The feature I'd look at first on this target is a leucine partway along a helix, an exposed greasy spot that a binder can cover from several loops at once. The target is an HTH merR-type domain-containing protein from an unclassified Candidatus Omnitrophota; MerR-type domains are typically DNA-binding. The binder is a nanobody. Everything below, structures and binding effects alike, comes out of computation, and nobody has measured any of it.

Target sequence: MSVLQLFMIKDVARLSGHSIYTLKFYLNLGLIKEVGRSPETRFRYFDDSTLERLSRIRAFRKQGKSLAEIQSLVADC

Starting nanobody: QVQLVESGGGLVQAGGSLRLSCAASGFTFDPIKMAWYRQAPGKEREWVAAIYVRVGLTKYADSVKGRFTISRDNAKNTVYLQMNSLKPEDTAVYYCYVLIDGSYWGQGTQVTVSA

The two are predicted to dock like this:
């Protein structure tokens, strides 16, 4: 029962401590996904699920897993 | 290892106040989010309040908005929940939650609000 908070990619960077470059790289690999886009501005939206996904990616990276392994561990849809 | 130590729970009359504390330790980089959840008997655990620690953004469940305040001591890795105007329906075990390189939960502290 979480209250939905929408974030822009700059907010995700500030909240998570990742660079925008890393976030865009993860988007391109499908490791994270936007939850929507503004129809007029095309800006990507994110939410807390993105932050939770990033924390899982960090945990797997600390375990020594490759990005390909992480992609299969967090992949859906 | 990440450790979460909660304190400040207890018995209080309706209309009263309590302040919960959660001291977090054992991590090598800053948390993304610290939060409080609660679970009443026979109910699912529900979110109460969160603070996004890097920027200080706070968010609250509608049921506690205006009555509860989440805060953090920047010099310590301690998060607080100031609970004012307590109601019997606030009775629950309150859990500290931290998002870092995974999710971590405290053992919980009981809050009981008598009519």
């Amino acid at each position: 029962m979480s209250v939905l908070q929408l974030f822009m990619i700059k907010d995700v960077a500030r909240l998570s401590g990742h660079s925008i470059y890393t976030l865009k790289f993860y988007l391109n690999l499908g490791l994270i996904k936007e939850v929507g886009r503004s129809p007029e501005t095309r800006f990507r939206y994110f939410d807390d699920s993105t932050l939770e996904r990033l924390s899982r990616i960090r945990a797997f990276r600390k375990q020594g897993k490759s990005l390909a392994e992480i992609q299969s561990l967090v992949a859906d849809c | 290892q990440v450790q979460l130590v909660e304190s400040g729970g207890g018995l209080v009359q309706a209309g009263g106040s309590l302040r919960l504390s959660c001291a977090a330790s054992g991590f090598t980089f800053d948390p993304i989010k610290m939060a409080w959840y609660r679970q009443a008997p026979g109910k699912e655990r529900e979110w109460v309040a969160a603070i996004y620690v890097r920027v200080g953004l706070t968010k609250y469940a509608d049921s506690v908005k205006g009555r509860f305040t989440i805060s953090r001591d920047n010099a310590k890795n301690t998060v607080y929940l100031q609970m004012n105007s307590l109601k019997p329906e606030d009775t629950a075990v309150y859990y500290c939650y931290v998002l870092i390189d995974g999710s971590y939960w405290g053992q919980g502290t009981q809050v009981t609000v008598s009519a």

Numbering simply runs along each chain, so don't expect standard antibody numbers. The leucine is the target's Leu51. In the starting model, the binder's Ile32 (CDR1), Tyr52 (CDR2) and Leu99 (CDR3) all rest against it. Nearby on the target are acidic Asp48, greasy Phe7 and Leu15, and a basic stretch with Arg56, Arg58 and Lys62. Each variant below is one or two mutations on the incumbent, the best design so far.

### Variant 1: Y52E

This mutation changes Tyr52, in CDR2, to glutamate. For the Y52E variant, predicted affinity for the target falls relative to the incumbent, which stays in place. Tyr52 lies against the target's Phe7, Leu15, Asp48 and Leu51, and hydrogen-bonds to Asp48. With Glu52 the model finds no placement it trusts. My inference is that a charged chain can't replace an aromatic ring among those greasy neighbors.

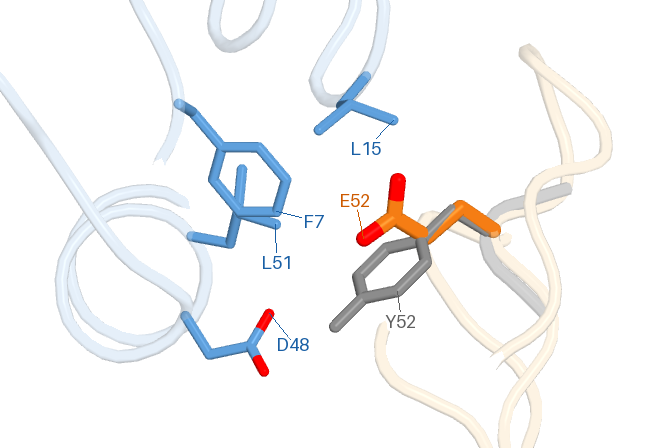
Y52E laid onto the earlier design's pose, with the old side chain gray, the new one orange, and the target's Phe7, Leu15, Asp48 and Leu51 blue. Throughout, dashed lines are the polar contacts of just the one model drawn; the text counts only contacts that most of the models share.

### Variant 2: F29D and G102A

Two mutations arrive together: Phe29 in CDR1 becomes aspartate, and Gly102 in CDR3 becomes alanine. When F29D and G102A are modeled together, the complex with the target is stabilized, and the pair becomes the incumbent. Phe29 sits on the target's Arg58 and Lys62; Asp29 instead forms a salt bridge with Lys62, a sensible match of opposite charges. Gly102 grazes Ser55, and Ala102 holds no steady contact. Contacts shift elsewhere too, with Ile32 letting go of Leu51 and Lys33 now meeting Asp48. Nothing here separates the two mutations.

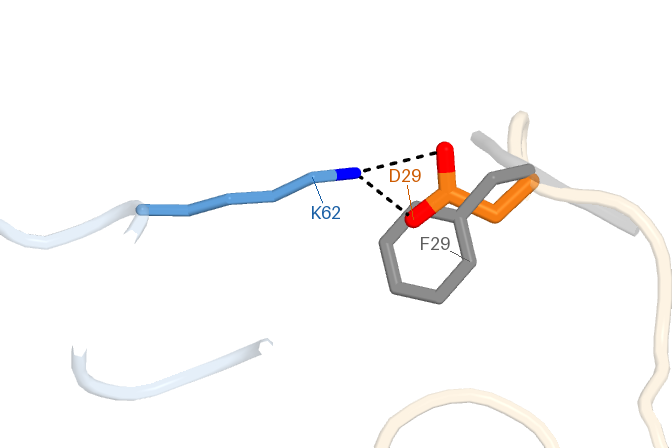
F29D with the old binder laid onto the new pose, and the target's Lys62.

### Variant 3: L57N

Leu57, near the end of CDR2, becomes asparagine. In the presence of L57N, binding to the target appears, by prediction, severely diminished, so the incumbent stands. That's a big drop for a residue that only brushes the target's Arg14 and Leu15. Asn57 leaves no reliable pose to inspect. Swapping a greasy side chain for a polar one may matter, but contacts this slight don't explain the size of the effect.

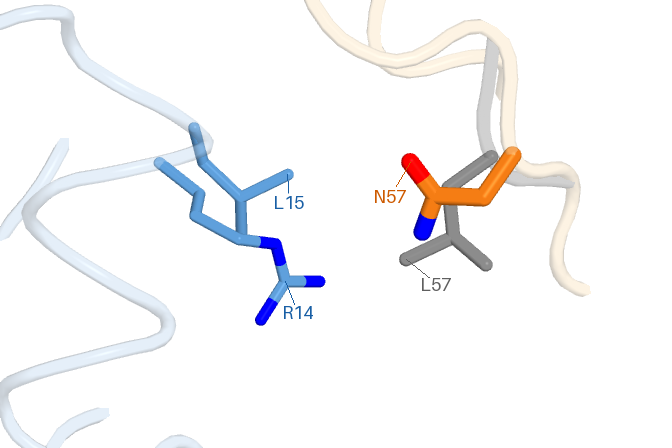
L57N, with the target's Arg14 and Leu15.

### Variant 4: R54H

Arg54, in CDR2, becomes histidine. I'd call R54H a heavy loser for binding the target, as far as the model can tell, and the incumbent is kept. Arg54 lies along the target's Leu15 and Gly17, while His54 gives no dependable pose. Histidine lacks arginine's long, flexible chain, which is probably part of the loss.

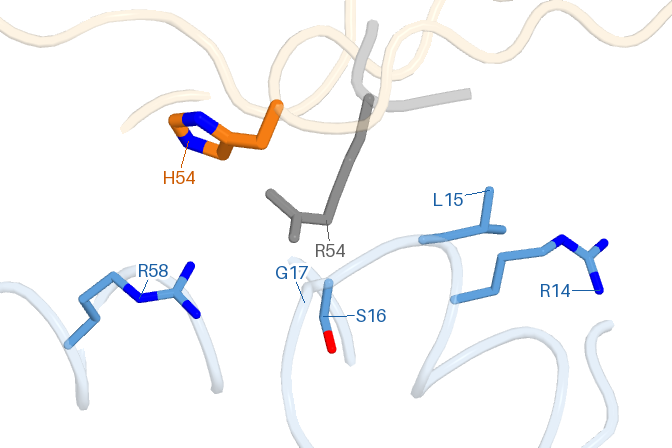
R54H, with the target's Arg14, Leu15, Ser16, Gly17 and Arg58.

### Variant 5: V55L

Val55, next door in CDR2, becomes leucine. For the V55L variant, predicted affinity for the target rises relative to the incumbent, and it takes over that role. Val55 touches only Arg14. Leu55 reaches Phe7, Asp11, Arg14 and Leu15, and the binder's Ile32 now contacts Leu15 and Leu51. A few contacts go the other way: Leu99 loses Ser55 and Arg54 loses Gly17. The likely gain is simple, a larger greasy side chain covering more of a partly greasy patch.

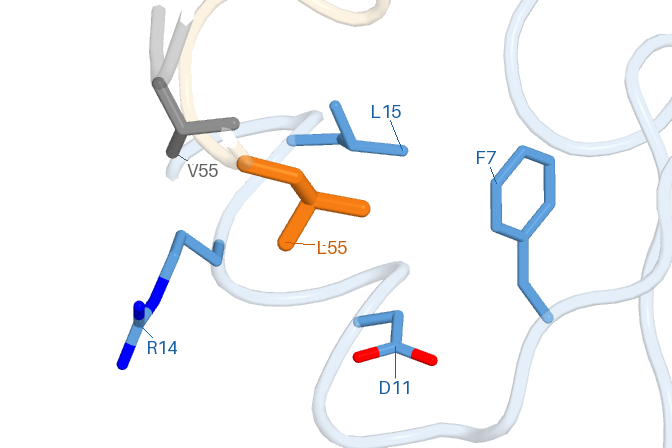
V55L, with the target's Phe7, Asp11, Arg14 and Leu15.

### Variant 6: D101L

Asp101, in CDR3, becomes leucine. When D101L is modeled, the complex with the target is strongly destabilized, and the incumbent stays. Asp101 only skims Ser55, Arg56 and Ala59. Leu101 actually makes firmer contact, with Arg58 and Ala59, but Ile32 loses Leu15 and Leu51, and Leu55 loses Phe7. I suspect the missing negative charge hurts beside so many basic target residues.

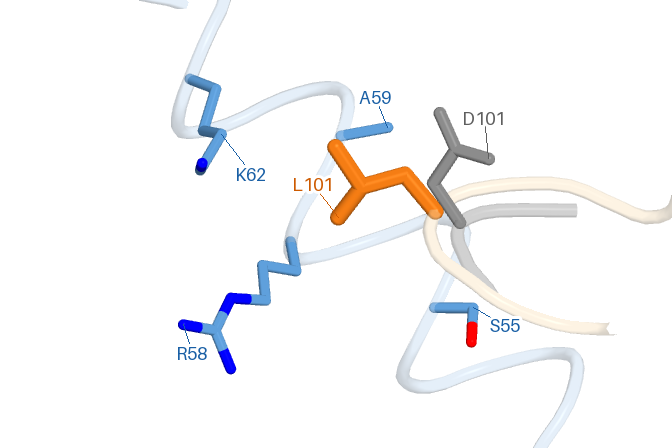
D101L, with the target's Ser55, Arg58, Ala59 and Lys62.

### Variant 7: D101Q

The same Asp101 now becomes glutamine. In the presence of D101Q, predicted binding to the target appears diminished, though less drastically than with leucine, and the incumbent holds. The contacts are no help here: Gln101 skims Ser55, Arg56 and Ala59 just as Asp101 does. What differs most is charge, since glutamine is close in size but neutral. That fits the idea that the acid itself is useful here.

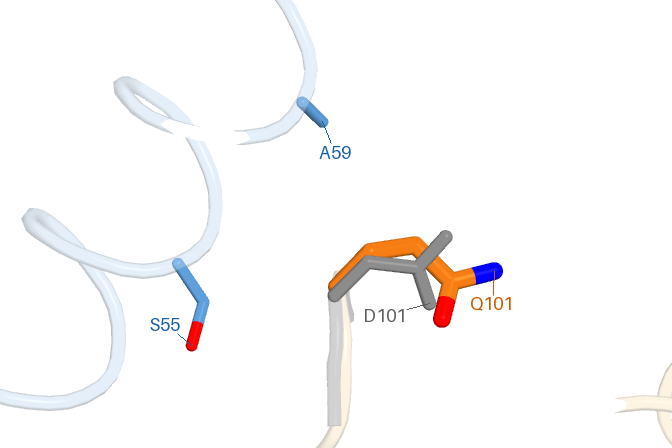
D101Q, with the target's Ser55 and Ala59.

### Variant 8: R54W and S103Y

Arg54 in CDR2 becomes tryptophan, and Ser103 in CDR3 becomes tyrosine. I'd call R54W with S103Y a clear and large loser for binding the target on the computed evidence, so the incumbent is unchanged. Arg54 lies on the target's Arg14 and Leu15, whereas Ser103 barely meets Glu52. Neither new side chain ends up in a position worth trusting. Both replacements are bulky, and this variant can't say which one does the damage.

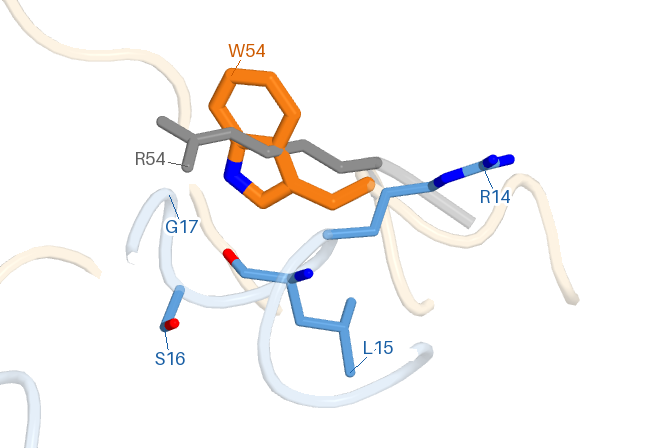
R54W laid onto the earlier design's pose, with the target's Arg14, Leu15, Ser16 and Gly17.

### Variant 9: D101K

Asp101 becomes lysine, reversing its charge. For the D101K variant, predicted affinity for the target falls a long way below the incumbent, which remains. The aspartate's light contacts with Ser55, Arg56 and Ala59 give way to an unresolved pose. The plain inference is repulsion: a positive side chain is placed near target residues that are already positive.

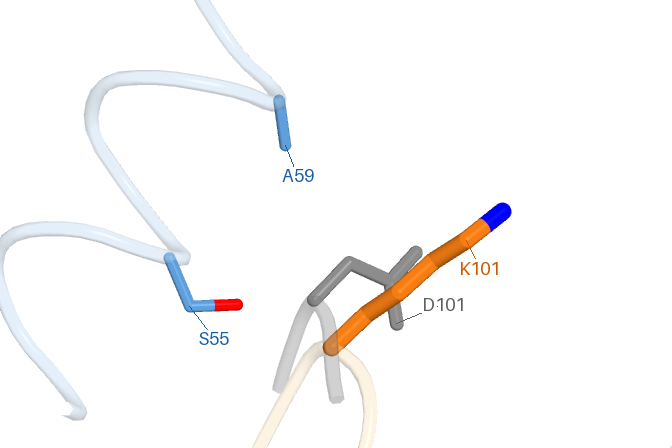
D101K, with the target's Ser55 and Ala59.

### Variant 10: I32W

Ile32, in CDR1, becomes tryptophan. When I32W is modeled, the complex with the target is essentially unaffected, so the incumbent carries on. Ile32 covers Leu15 and Leu51. Trp32 keeps Leu51, drops Leu15, and spreads over Ser16, Leu54, Ser55 and Arg58. Meanwhile a hydrogen bond from the backbone of the binder's Ile100 to Ser55 disappears. Those gains and losses may roughly cancel.

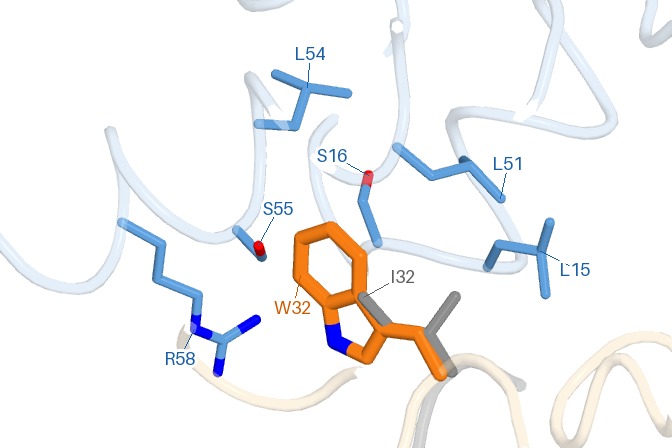
I32W, with the target's Leu15, Ser16, Leu51, Leu54, Ser55 and Arg58.

### Variant 11: A102G

Ala102, in CDR3, goes back to the original glycine. In the presence of A102G, predicted binding to the target appears enhanced, and this variant becomes the incumbent. Ala102 hardly meets Ser55, while Gly102 makes a backbone hydrogen bond to it. Leu99 regains Ser55, and Asp101 now touches Ala59 and forms a salt bridge with Lys62. Two other hydrogen bonds are lost, Tyr97 to Glu52 and the Ile100 backbone to Ser55. Glycine's small size may let the loop sit closer. It also hints that G102A wasn't the helpful half of variant 2, though the background has changed since.

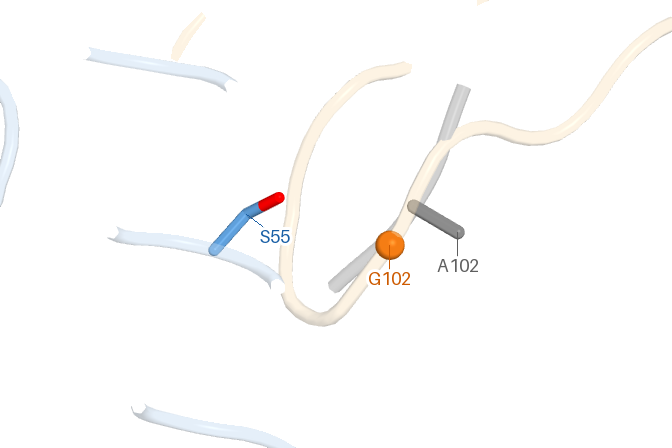
A102G, with the target's Ser55.

### Variant 12: I32S

Ile32, in CDR1, becomes serine. I'd call I32S a heavy loser for binding the target, again by prediction, and the incumbent stays. Ser32 does pick up a hydrogen bond to the backbone of Leu15, and Asp29 regains its salt bridge with Lys62. But the greasy cover on Leu15 and Leu51 goes, along with Leu99's contact with Ser55 and both of Asp101's contacts. A small polar side chain probably can't fill that greasy spot.

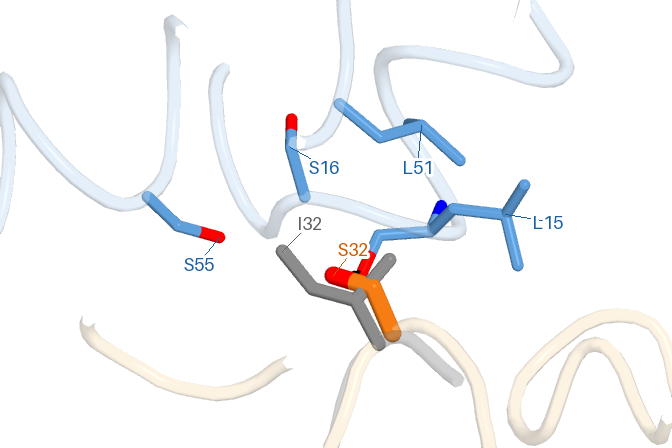
I32S, with the target's Leu15, Ser16, Leu51 and Ser55.

### Variant 13: R54W

Arg54 becomes tryptophan again, this time alone. For the R54W variant, predicted affinity for the target falls far below the incumbent, which is retained. Arg54 lies on Arg14 and Leu15, and its backbone hydrogen-bonds to Arg14; Trp54 has no credible pose. So tryptophan here is enough to do serious harm without S103Y, whose own effect stays unknown. Like histidine, it lacks arginine's flexible, charged chain.

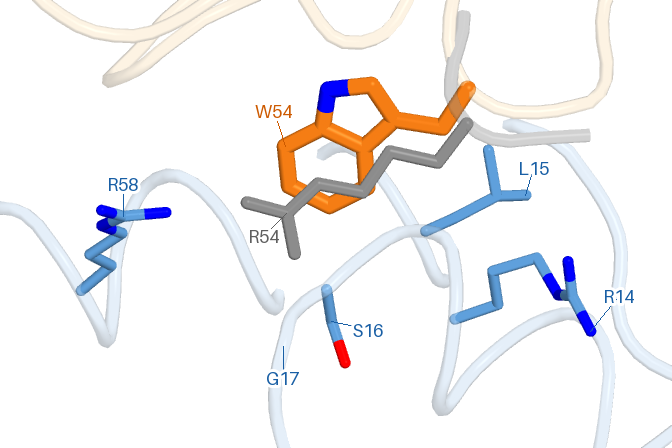
R54W, with the target's Arg14, Leu15, Ser16, Gly17 and Arg58.

### Variant 14: Y52K

Tyr52, in CDR2, becomes lysine. When Y52K is modeled, the complex with the target is badly destabilized, and the incumbent survives. Tyr52 now covers Leu4, Gln5, Phe7, Leu15, Asp48 and Leu51, with its hydrogen bond to Asp48 intact. Lys52 could in principle attract Asp48, yet no convincing pose emerges. As with glutamate, losing the aromatic ring is the likelier problem.

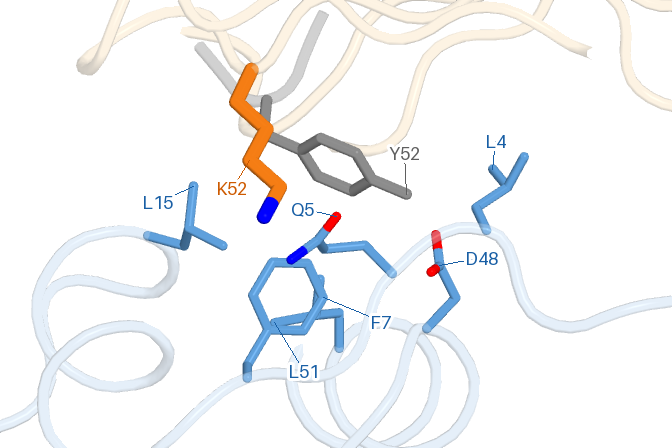
Y52K laid onto the earlier design's pose, with the target's Leu4, Gln5, Phe7, Leu15, Asp48 and Leu51.

### Variant 15: D101W

Asp101, in CDR3, becomes tryptophan. In the presence of D101W, predicted binding to the target appears diminished, and the incumbent is kept. Asp101 touches Ala59 and has its salt bridge with Lys62. Trp101 lies over Arg58 and Lys62 instead, so it still has contact but no charge to pair with the lysine. That lost pairing is the simplest explanation.

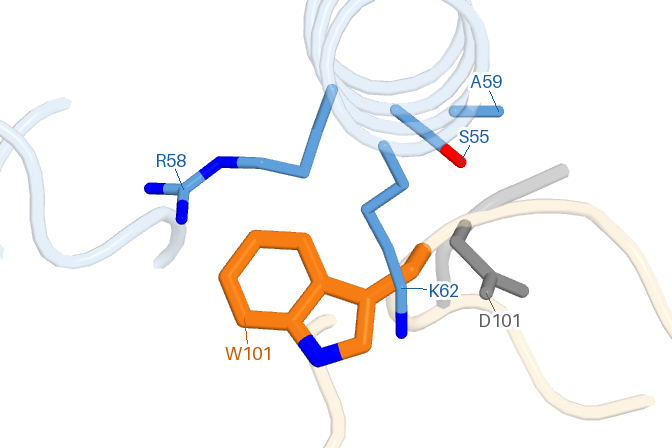
D101W, with the target's Ser55, Arg58, Ala59 and Lys62.

### Variant 16: Y52F and L99I

Tyr52 in CDR2 becomes phenylalanine, and Leu99 in CDR3 becomes isoleucine. I'd call Y52F with L99I a loser for binding the target by a wide predicted margin, so the incumbent stays. Phe52 keeps Gln5, Phe7, Leu15 and Leu51 but loses Leu4 and Asp48, including the hydrogen bond. Ile99 keeps Leu51 and Glu52, gains Asp48 and drops Ser55. The whole pose shifts, and Arg54 loses Arg14 and Leu15. The missing hydroxyl may contribute, but the two mutations can't be untangled.

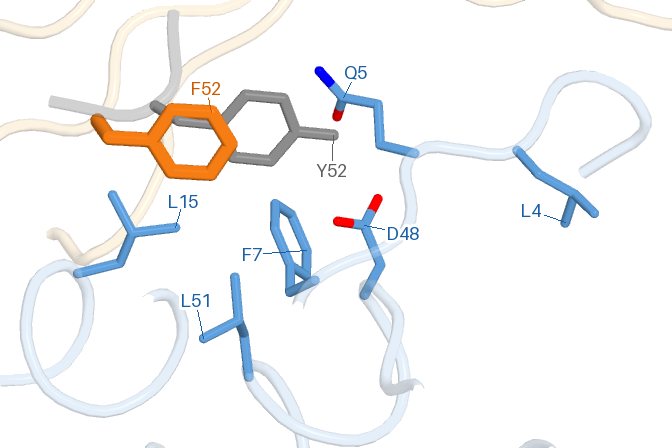
Y52F, with the target's Leu4, Gln5, Phe7, Leu15, Asp48 and Leu51.

### Variant 17: I32D and L99Q

Ile32 in CDR1 becomes aspartate, and Leu99 in CDR3 becomes glutamine. For the I32D and L99Q variant, predicted affinity for the target falls far below the incumbent, which is left standing. Ile32 covers Leu15 and Leu51, and Leu99 covers Leu51, Glu52 and Ser55; afterwards neither position can be placed with confidence. Putting two polar side chains around greasy Leu51 is a likely cause, with the blame unassigned between them.

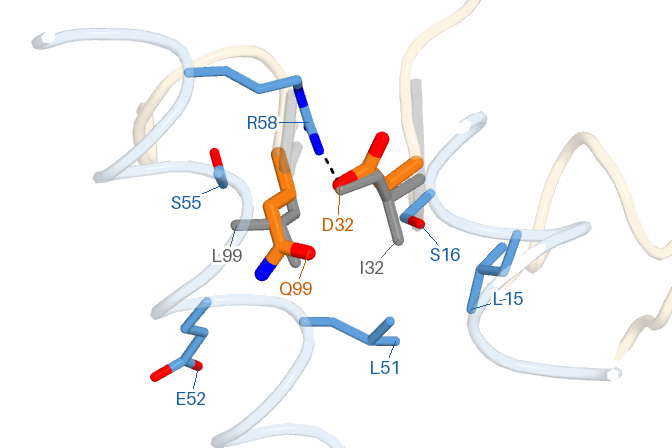
I32D and L99Q, with the target's Leu15, Ser16, Leu51, Glu52, Ser55 and Arg58.

### Where it ends up

The overall best is the design from variant 11. It differs from the start by F29D and V55L, with Gly102 restored. It is predicted to bind far better than the start, and confidence in its modeled interface is moderate.

Final design: QVQLVESGGGLVQAGGSLRLSCAASGFTDDPIKMAWYRQAPGKEREWVAAIYVRLGLTKYADSVKGRFTISRDNAKNTVYLQMNSLKPEDTAVYYCYVLIDGSYWGQGTQVTVSA

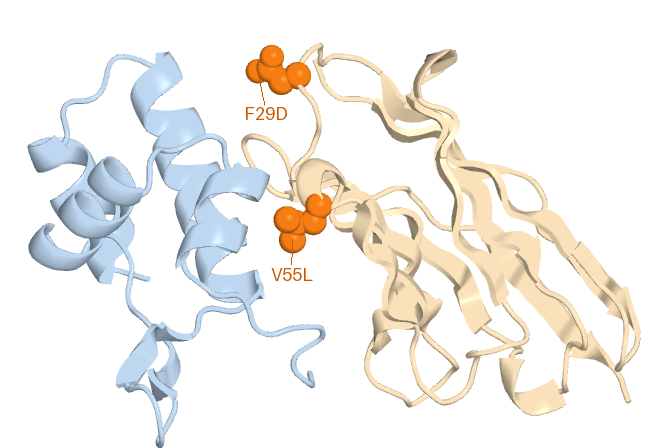
The whole final complex, target pale blue and binder pale orange, with the side chains that differ from the start as orange spheres.

### What this target wants from a binder

The predictions favor a greasy center with well-placed charge around it. Around Leu51 and Leu15, position 32 wants a large greasy side chain: isoleucine and tryptophan come out level, while serine fails. Keep Leu99 too, though it was only ever changed alongside something else. Position 52 wants tyrosine, whose ring covers the greasy patch while it hydrogen-bonds to Asp48; either charge is costly there, and phenylalanine is unproven because it came with L99I.

On the other side of CDR2, leucine at 55 beats valine by covering Phe7, Asp11, Arg14 and Leu15. Keep Arg54, since both histidine and tryptophan fail badly, and keep Leu57, even though its contacts don't say why.

Facing the target's basic stretch, position 101 wants aspartate: leucine, glutamine, lysine and tryptophan all do worse, whatever contacts they make. Gly102 is favored over alanine. Aspartate at 29 is probably helpful, but it was never tested alone, and its salt bridge with Lys62 is absent from the final model, where Asp101 makes that pairing instead. Above all, avoid polar replacements around Leu51 and positive charge near Arg56, Arg58 and Lys62.